Mutating a minibinder against a peptidase MA-like protein

The target is the peptidase MA-like domain-containing protein of Actinoplanes awajinensis.

Target sequence: MLAYASGQGKYGFDIVVRMSMFAGGKRDLRVTLQHEFGHAVTLMGIAPQRTFADRDTVLTEGIAEYIGEGAASPLRSERLPEVRRYLRDNAVLDLDFSWPRQESSVDTVSGAYGVGHFAVTCLVKKFGQDKMFAYFDARVRQGQDTDRASETVFGKPWQTVSSDCAAWIYKTAGVKR

Starting binder, the first template: MEGYVARLRADVEERISPETGRPVFNVTETLTLYDENGRVVKSRTRKIHIDDPDLFFSRSMEAALALFESFLS

Modelled complex:
Amino acid sequence: MLAYASGQGKYGFDIVVRMSMFAGGKRDLRVTLQHEFGHAVTLMGIAPQRTFADRDTVLTEGIAEYIGEGAASPLRSERLPEVRRYLRDNAVLDLDFSWPRQESSVDTVSGAYGVGHFAVTCLVKKFGQDKMFAYFDARVRQGQDTDRASETVFGKPWQTVSSDCAAWIYKTAGVKR
Amino acid sequence: MEGYVARLRADVEERISPETGRPVFNVTETLTLYDENGRVVKSRTRKIHIDDPDLFFSRSMEAALALFESFLS
């Protein structure tokens, strides 16, 4: 279930896209819209003053990629070559790695999105989809301490879960460090 | 369509069904197309009722997809 409890009442969200993204079939409209809907639905109903830490980007983008690809295996994603390059060029020791800067190459940014997809997939494989979303809610939506949220939801410290998933990503993508 | 931007606004009204005790949703989705100067080119609205919270994402997303497809055809 991808819906978060938002309480009774009225609320909403906006999705803004440049139409050039879809010109000449450059981007799959369904995949892109599902990704953006993933952001909107997982983040709707949060108080307007809520701010997000930079380190939360891996989870927020990884969840949107997971949803956008319909929970398909990241090994079947078109991003896989960029993921492998990203992992060769960047030490991914945990799931809180710094997100690429805006001036980064298209391939680097694509790789990061794919690593985020792997990260969320790891959490789903280890703990189930419901717990992955529960951790996102506790950490990102509610702003709880990362280790406390992880202990509550996963029964383990985040350092353990996060580093285990980073290792799983390298093994699964077939990349040696 | 160089420089054109589309904005999808979804307005959600959530209530608890007196018959089932579960959430139900009235969703109004408006897709607006803006030219490179920020002027409205066209706008279209769809209203949907969702009586199963497990279908919220799929029902609201398919309505949005239909709006986008109507602007591309």
């Amino acid at each position: 279930m991808l819906a978060y409890a938002s309480g009774q009442g009225k609320y909403g969200f906006d999705i803004v896209v440049r139409m050039s993204m879809f010109a000449g079939g450059k981007r799959d409209l369904r995949v892109t819209l599902q990704h953006e809907f993933g952001h909107a639905v997982t983040l709707m109903g949060i108080a307007p003053q809520r701010t997000f830490a930079d380190r939360d980007t891996v989870l927020t983008e990884g969840i949107a990629e997971y949803i956008g690809e319909g929970a398909a295996s990241p090994l079947r994603s078109e991003r896989l070559p960029e993921v492998r390059r990203y992992l060769r060029d960047n030490a991914v020791l945990d799931l809180d790695f710094s997100w690429p800067r805006q001036e980064s190459s298209v391939d680097t940014v694509s790789g990061a999105y794919g690593v985020g997809h792997f990260a969320v997939t790891c959490l789903v494989k280890k703990f189930g989809q419901d717990k992955m979303f529960a951790y996102f809610d506790a950490r990102v939506r509610q702003g709880q301490d990362t280790d406390r949220a992880s202990e509550t939801v996963f029964g383990k410290p985040w350092q353990t879960v996060s580093s285990d998933c980073a290792a799983w990503i390298y093994k699964t993508a077939g990349v040696k460090r | 369509m160089e420089g054109y931007v589309a904005r999808l606004r979804a307005d959600v009204e959530e209530r608890i069904s007196p018959e089932t005790g579960r959430p139900v949703f009235n969703v109004t989705e408006t897709l607006t197309l803006y030219d490179e100067n920020g002027r409205v080119v066209k706008s279209r609205t769809r209203k949907i009722h969702i009586d199963d919270p497990d279908l919220f994402f799929s029902r609201s997303m398919e309505a949005a997809l239909a709006l986008f497809e109507s602007f591309l055809s």

All structures and outcomes here are model predictions, not experimental results.

The first mutant has serine in place of both Asp11 and Phe56, and alanine in place of Leu65. Asp11 grazes the target; on the binder's helix, Phe56 touches target Met44 and Leu65 touches target Leu29, Arg30 and Leu33. Introducing these mutations is predicted to lower binding sharply. The binder shifts, Ser56 has no steady partner, and Ala65 touches only target Gln34. Lost hydrophobic packing is the likely cost.

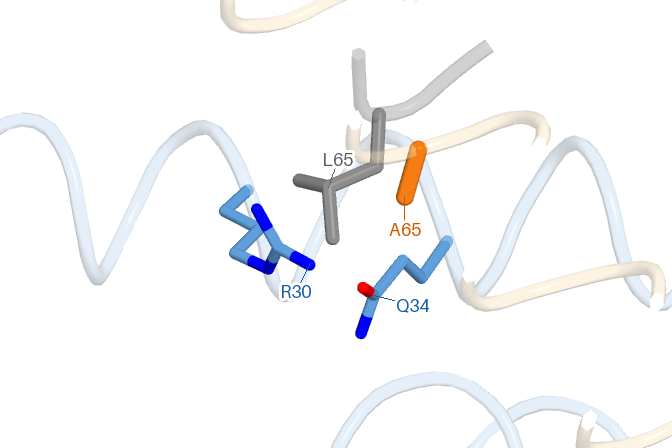
Alanine (orange) in place of Leu65 (gray) near target Arg30 and Gln34 (blue), with the old binder laid onto the new pose. Here and below, any dashes link polar atoms that lie close in one sampled model; the discussion ignores those that don't recur across predictions.

Next, phenylalanine replaces both Met61, which touches target Leu33, Gln34 and Phe37, and Leu72, which touches target Met19. Together they strengthen predicted binding, and this mutant becomes the template. Phe61 adds target Arg30, and Phe72 adds target Phe22 and Leu29. The rings probably cover this largely hydrophobic surface more fully.

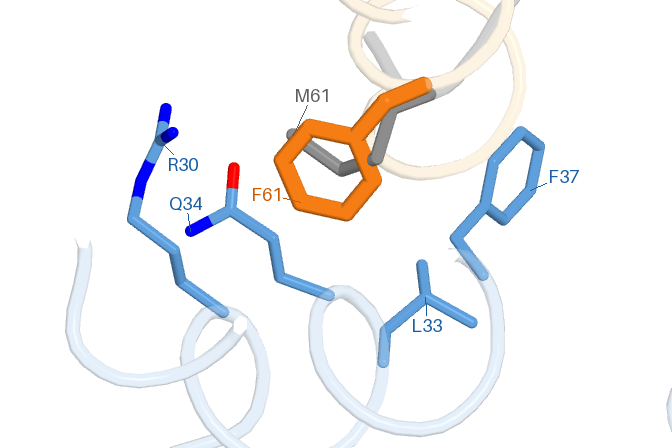
Phenylalanine in place of Met61, with target Arg30, Leu33, Gln34 and Phe37.

Now lysine replaces Ala10, which pairs backbones with target Phe13, and tyrosine replaces Phe25, which barely reaches the target. When modeled, the pair appears to impair binding severely. Lys10 keeps the pairing, but the binder moves and its first strand loses packing on target Tyr11, Gly12 and Ile15. A charge may be unwelcome beside the aromatic ring.

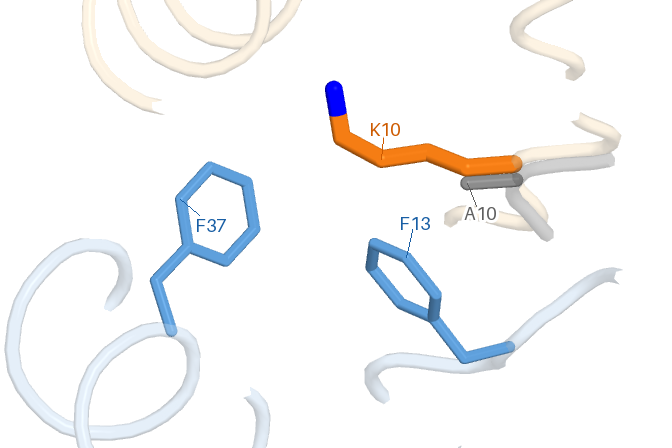
Lysine in place of Ala10, with target Phe13 and Phe37.

The next change puts phenylalanine in place of binder Tyr4, leucine in place of Phe25 and methionine in place of Phe68. Tyr4 lies on target Met19, Phe25 is peripheral, and Phe68 contacts target Val17, Leu29 and Leu33. The predicted hold is much looser. Phe4 keeps its contacts, but Met68 retains only Leu29, suggesting that the ring fills space a flexible chain cannot.

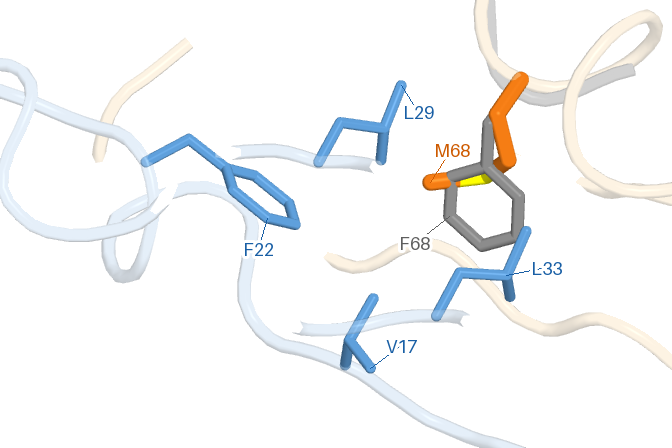
Methionine in place of Phe68, with target Val17, Phe22, Leu29 and Leu33.

Leucine then replaces both Ala6 and Phe57, and glycine replaces Ala64. Ala6 touches target Met19, Phe57 lies among target Gln34, Phe37, Gly38, Val41 and Ile67, and Ala64 touches Phe37. Predicted binding is judged better, making this the template. The binder settles into a new pose, with Leu6 on target Leu29, Leu57 on target Phe133, Asp137 and Arg141, and Gly64 hardly touching Phe37. Smaller helix side chains may permit the move, though no mutation can take sole credit.

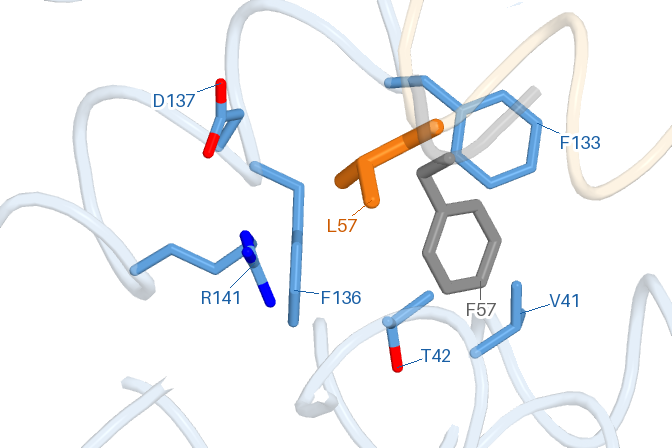
Leucine in place of Phe57 near target Val41, Phe133, Asp137 and Arg141, with the old binder laid onto the new pose.

Another mutant has phenylalanine in place of Leu6, on target Leu29, and tryptophan in place of Glu29, on target Phe37. It is predicted to perform worse than the template. Phe6 adds target Met19 and Leu33, and Trp29 adds target Phe13, but binder Leu8 loses target Ile15 and Leu33. The larger rings may crowd it out.

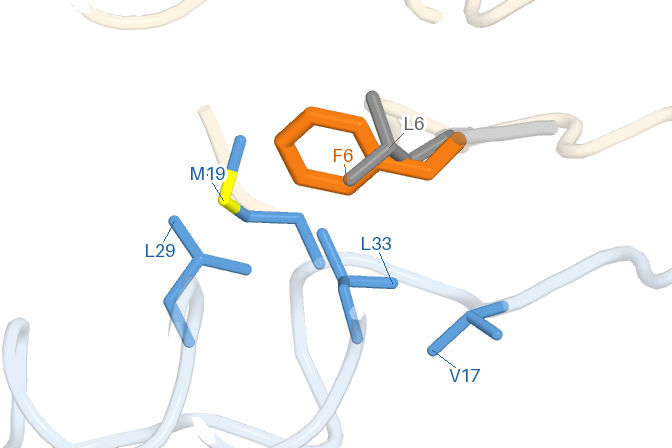
Phenylalanine in place of Leu6, with target Val17, Met19, Leu29 and Leu33.

Serine next replaces Ala10, on target Phe13, and glutamate replaces Arg59, which forms a salt bridge with target Asp130. Introducing them should lower binding, according to the model. Ser10 keeps its contacts, but Glu59 has no steady partner, and backbone bonds to target Gly9 and Tyr11 disappear. Reversing the charge near Asp130 plausibly contributes.

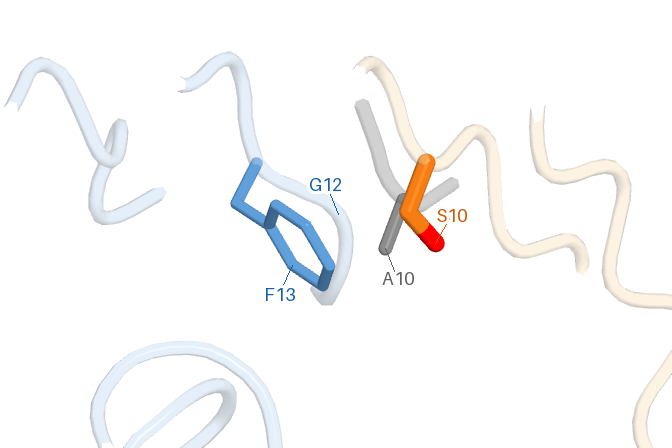
Serine in place of Ala10, with target Gly12 and Phe13.

Here serine replaces Glu2, which grazes target Ser20; isoleucine replaces Glu14, which hydrogen-bonds to target Tyr11; and tyrosine replaces Leu57, on target Phe133, Asp137 and Arg141. These mutations leave predicted binding about as it is. Ser2 bonds to the Ser20 backbone and Tyr57 to Asp137, while Ile14 gives up the Tyr11 bond. Gains and losses may cancel.

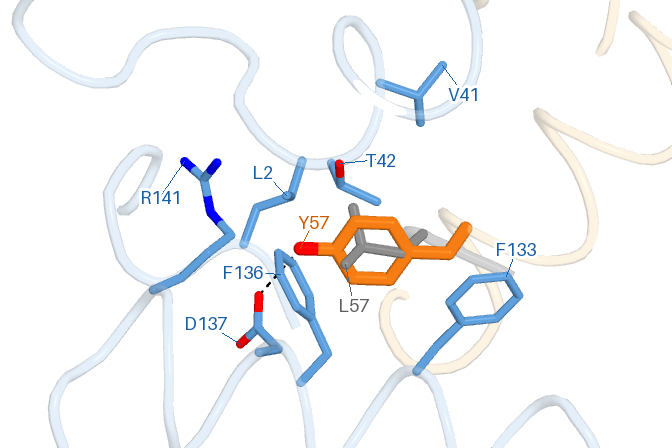
Tyrosine in place of Leu57, with target Leu2, Val41, Thr42, Phe133 and Asp137.

The following mutant has isoleucine in place of Ala10, on target Phe13, and tryptophan in place of Leu65, now barely touching target Ile67 and Gly70. Modeled binding appears essentially unaffected. Ile10 reaches target Phe37 and Met44, and Trp65 packs broadly and bonds to the Ile67 backbone. Binder Leu8, however, loses target Phe13 and Leu33, perhaps offsetting the gains.

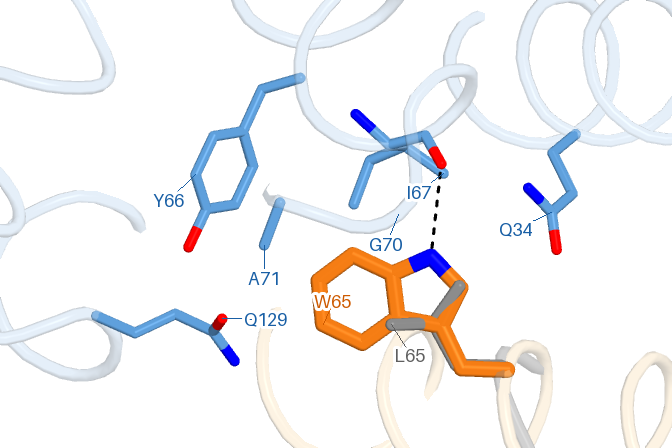
Tryptophan in place of Leu65, with target Tyr66, Ile67, Gly70, Ala71 and Gln129.

The next change puts phenylalanine in place of Ala10, serine in place of Glu14 and tryptophan in place of Phe68. The originals touch target Phe13, target Gly9 and Tyr11, and target Leu33, Gln34 and Phe37, respectively. The computed hold is far looser. Phe10 adds target Ile15 and Phe37, Ser14 loses Tyr11, and Trp68 moves toward target Val17, Phe22 and Leu29. Binder Leu6 and Leu8 lose packing, which again suggests crowding.

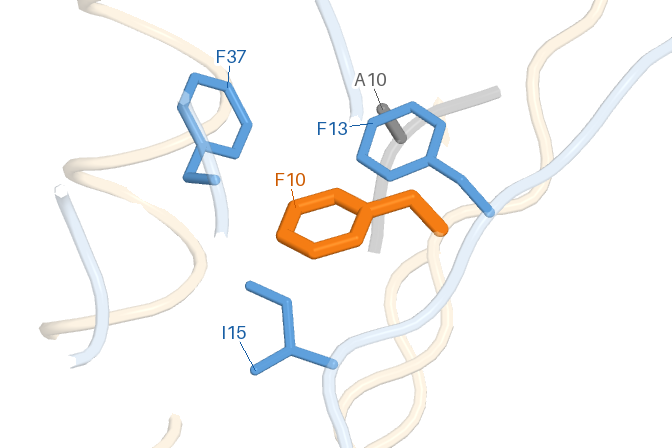
Phenylalanine in place of Ala10, with target Phe13, Ile15 and Phe37.

Lysine then replaces the peripheral Glu2; tyrosine replaces Phe61, now on target Ile67 and Phe133; and phenylalanine replaces Glu62, which bonds to target Gln129 near the like-charged Asp130. Predicted binding is judged roughly equivalent. Lys2 has no steady contact, Tyr61 adds Gln129, and Phe62 only brushes it. Relief of repulsion may balance the lost bond.

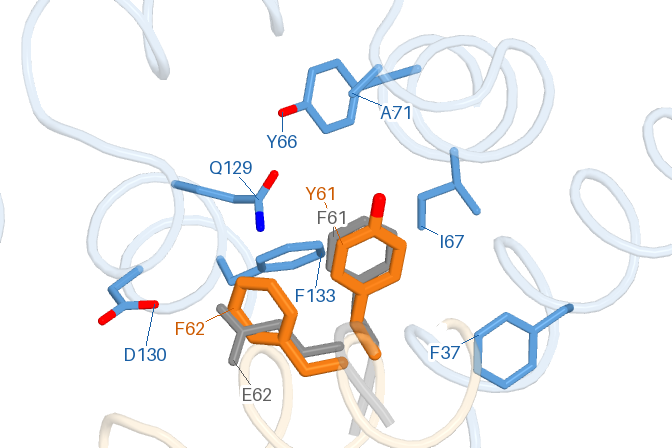
Tyrosine and phenylalanine in place of Phe61 and Glu62, with target Ile67, Gln129, Asp130 and Phe133.

Next, glycine replaces binder Met1, on target Met19; asparagine replaces Leu6, on target Leu29; and isoleucine replaces Val12, on target Tyr11 and Met44. This mutant is predicted to perform far worse than the template. Ile12 keeps the same partners, but Gly1 scarcely reaches Met19 and Asn6 retains only its backbone bond to target Val17. Lost hydrophobic contact is the probable cause.

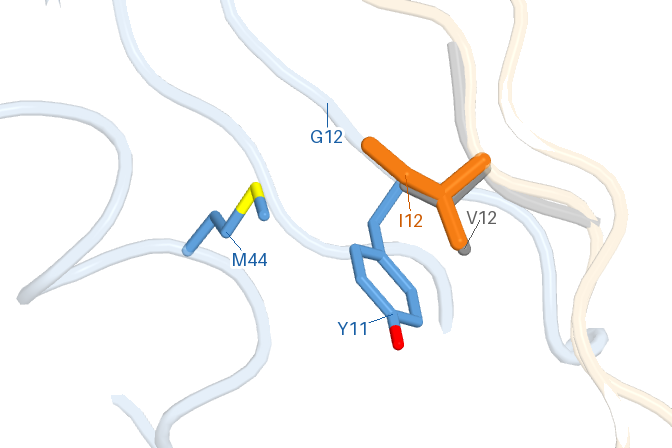
Isoleucine in place of Val12, with target Tyr11, Gly12 and Met44.

Tyrosine now replaces both Pro53, which grazes target Asp137, and Glu69, which forms a salt bridge with target Arg30, while aspartate replaces Phe72, on target Arg30 and Leu33. Introducing these is expected to lower binding greatly. Tyr53 bonds to target Arg141, but Tyr69 merely packs on Arg30 and Asp72 has no steady contact. Losing both bridge and ring probably loosens this end of the helix.

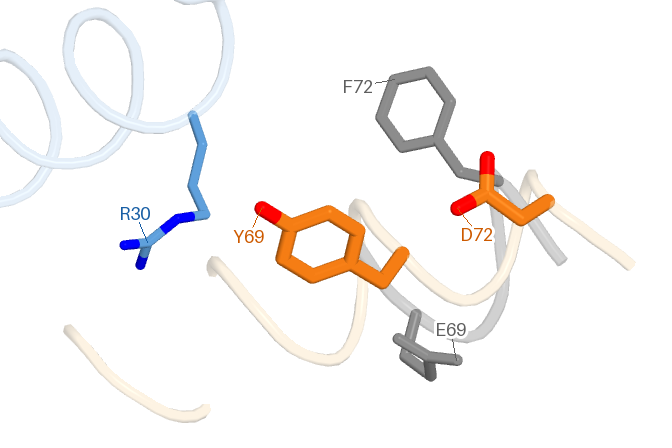
Aspartate and tyrosine in place of Phe72 and Glu69 near target Arg30, with the old binder laid onto the new pose.

Another mutant has phenylalanine in place of Val12, on target Tyr11 and Met44, and leucine in place of Phe72, on target Arg30 and Leu33. The pair weakens predicted binding. Phe12 adds target Gly12 and Phe13 but seems to displace binder Phe56 from Tyr11 and Met44. Leu72 no longer reaches Leu33, and either loss could matter.

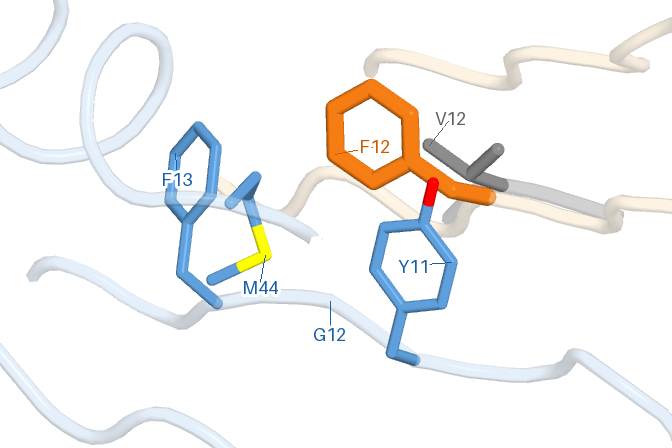
Phenylalanine in place of Val12, with target Tyr11, Gly12, Phe13 and Met44.

Glutamate then replaces Arg7, which forms a salt bridge with target Asp14; leucine replaces Phe56, on target Tyr11 and Met44; and isoleucine replaces the lightly engaged Leu65. In the model, these appear to impair binding severely. Leu56 keeps its partners and Ile65 touches target Gln34, but Glu7 faces Asp14 and binder Arg9 also loses its bridge there. Charge repulsion is the likeliest explanation.

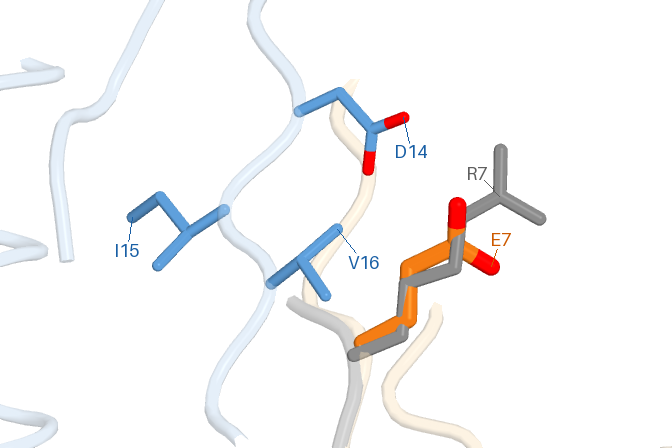
Glutamate in place of Arg7, with target Asp14, Ile15 and Val16.

The best design overall carries Leu6, Leu57, Phe61, Gly64 and Phe72. It is predicted to bind better than the starting binder, with a confidently modeled interface.

Final sequence: MEGYVLRLRADVEERISPETGRPVFNVTETLTLYDENGRVVKSRTRKIHIDDPDLFLSRSFEAGLALFESFFS

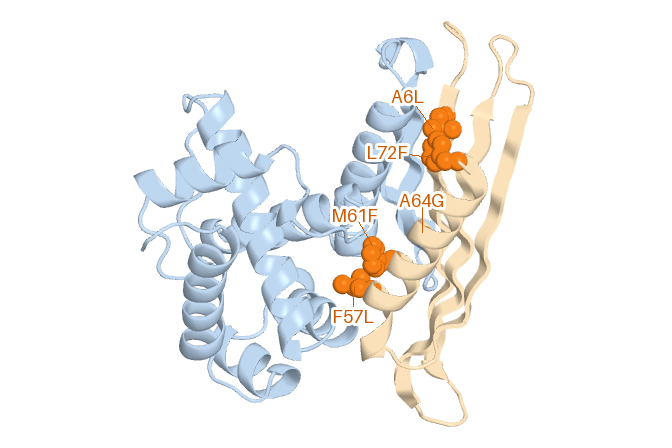
The final complex, with the target pale blue, the binder pale orange and side chains that differ from the start as orange spheres.

Because every mutant combines mutations, preferences at single positions are inferences. The predictions favor a binder strand that pairs with the target backbone from Gly9 to Met19, with leucines at binder positions 6 and 8 on the hydrophobic surface around target Leu29, Leu33 and Phe37, and modest nonpolar residues at 10 and 12. They favor binder Arg7 and Arg9 opposite target Asp14, Arg59 opposite target Asp130, and Glu69 opposite target Arg30. On the helix, they favor phenylalanine at 56, 68 and 72, leucine or tyrosine at 57, and an aromatic ring at 61, while positions 62 and 65 appear to tolerate bulk in the final pose. They disfavor acids facing the target's aspartates, polar residues in place of hydrophobic anchors, and large rings at 6, 10 or 12, which add contacts of their own while their neighbors lose theirs.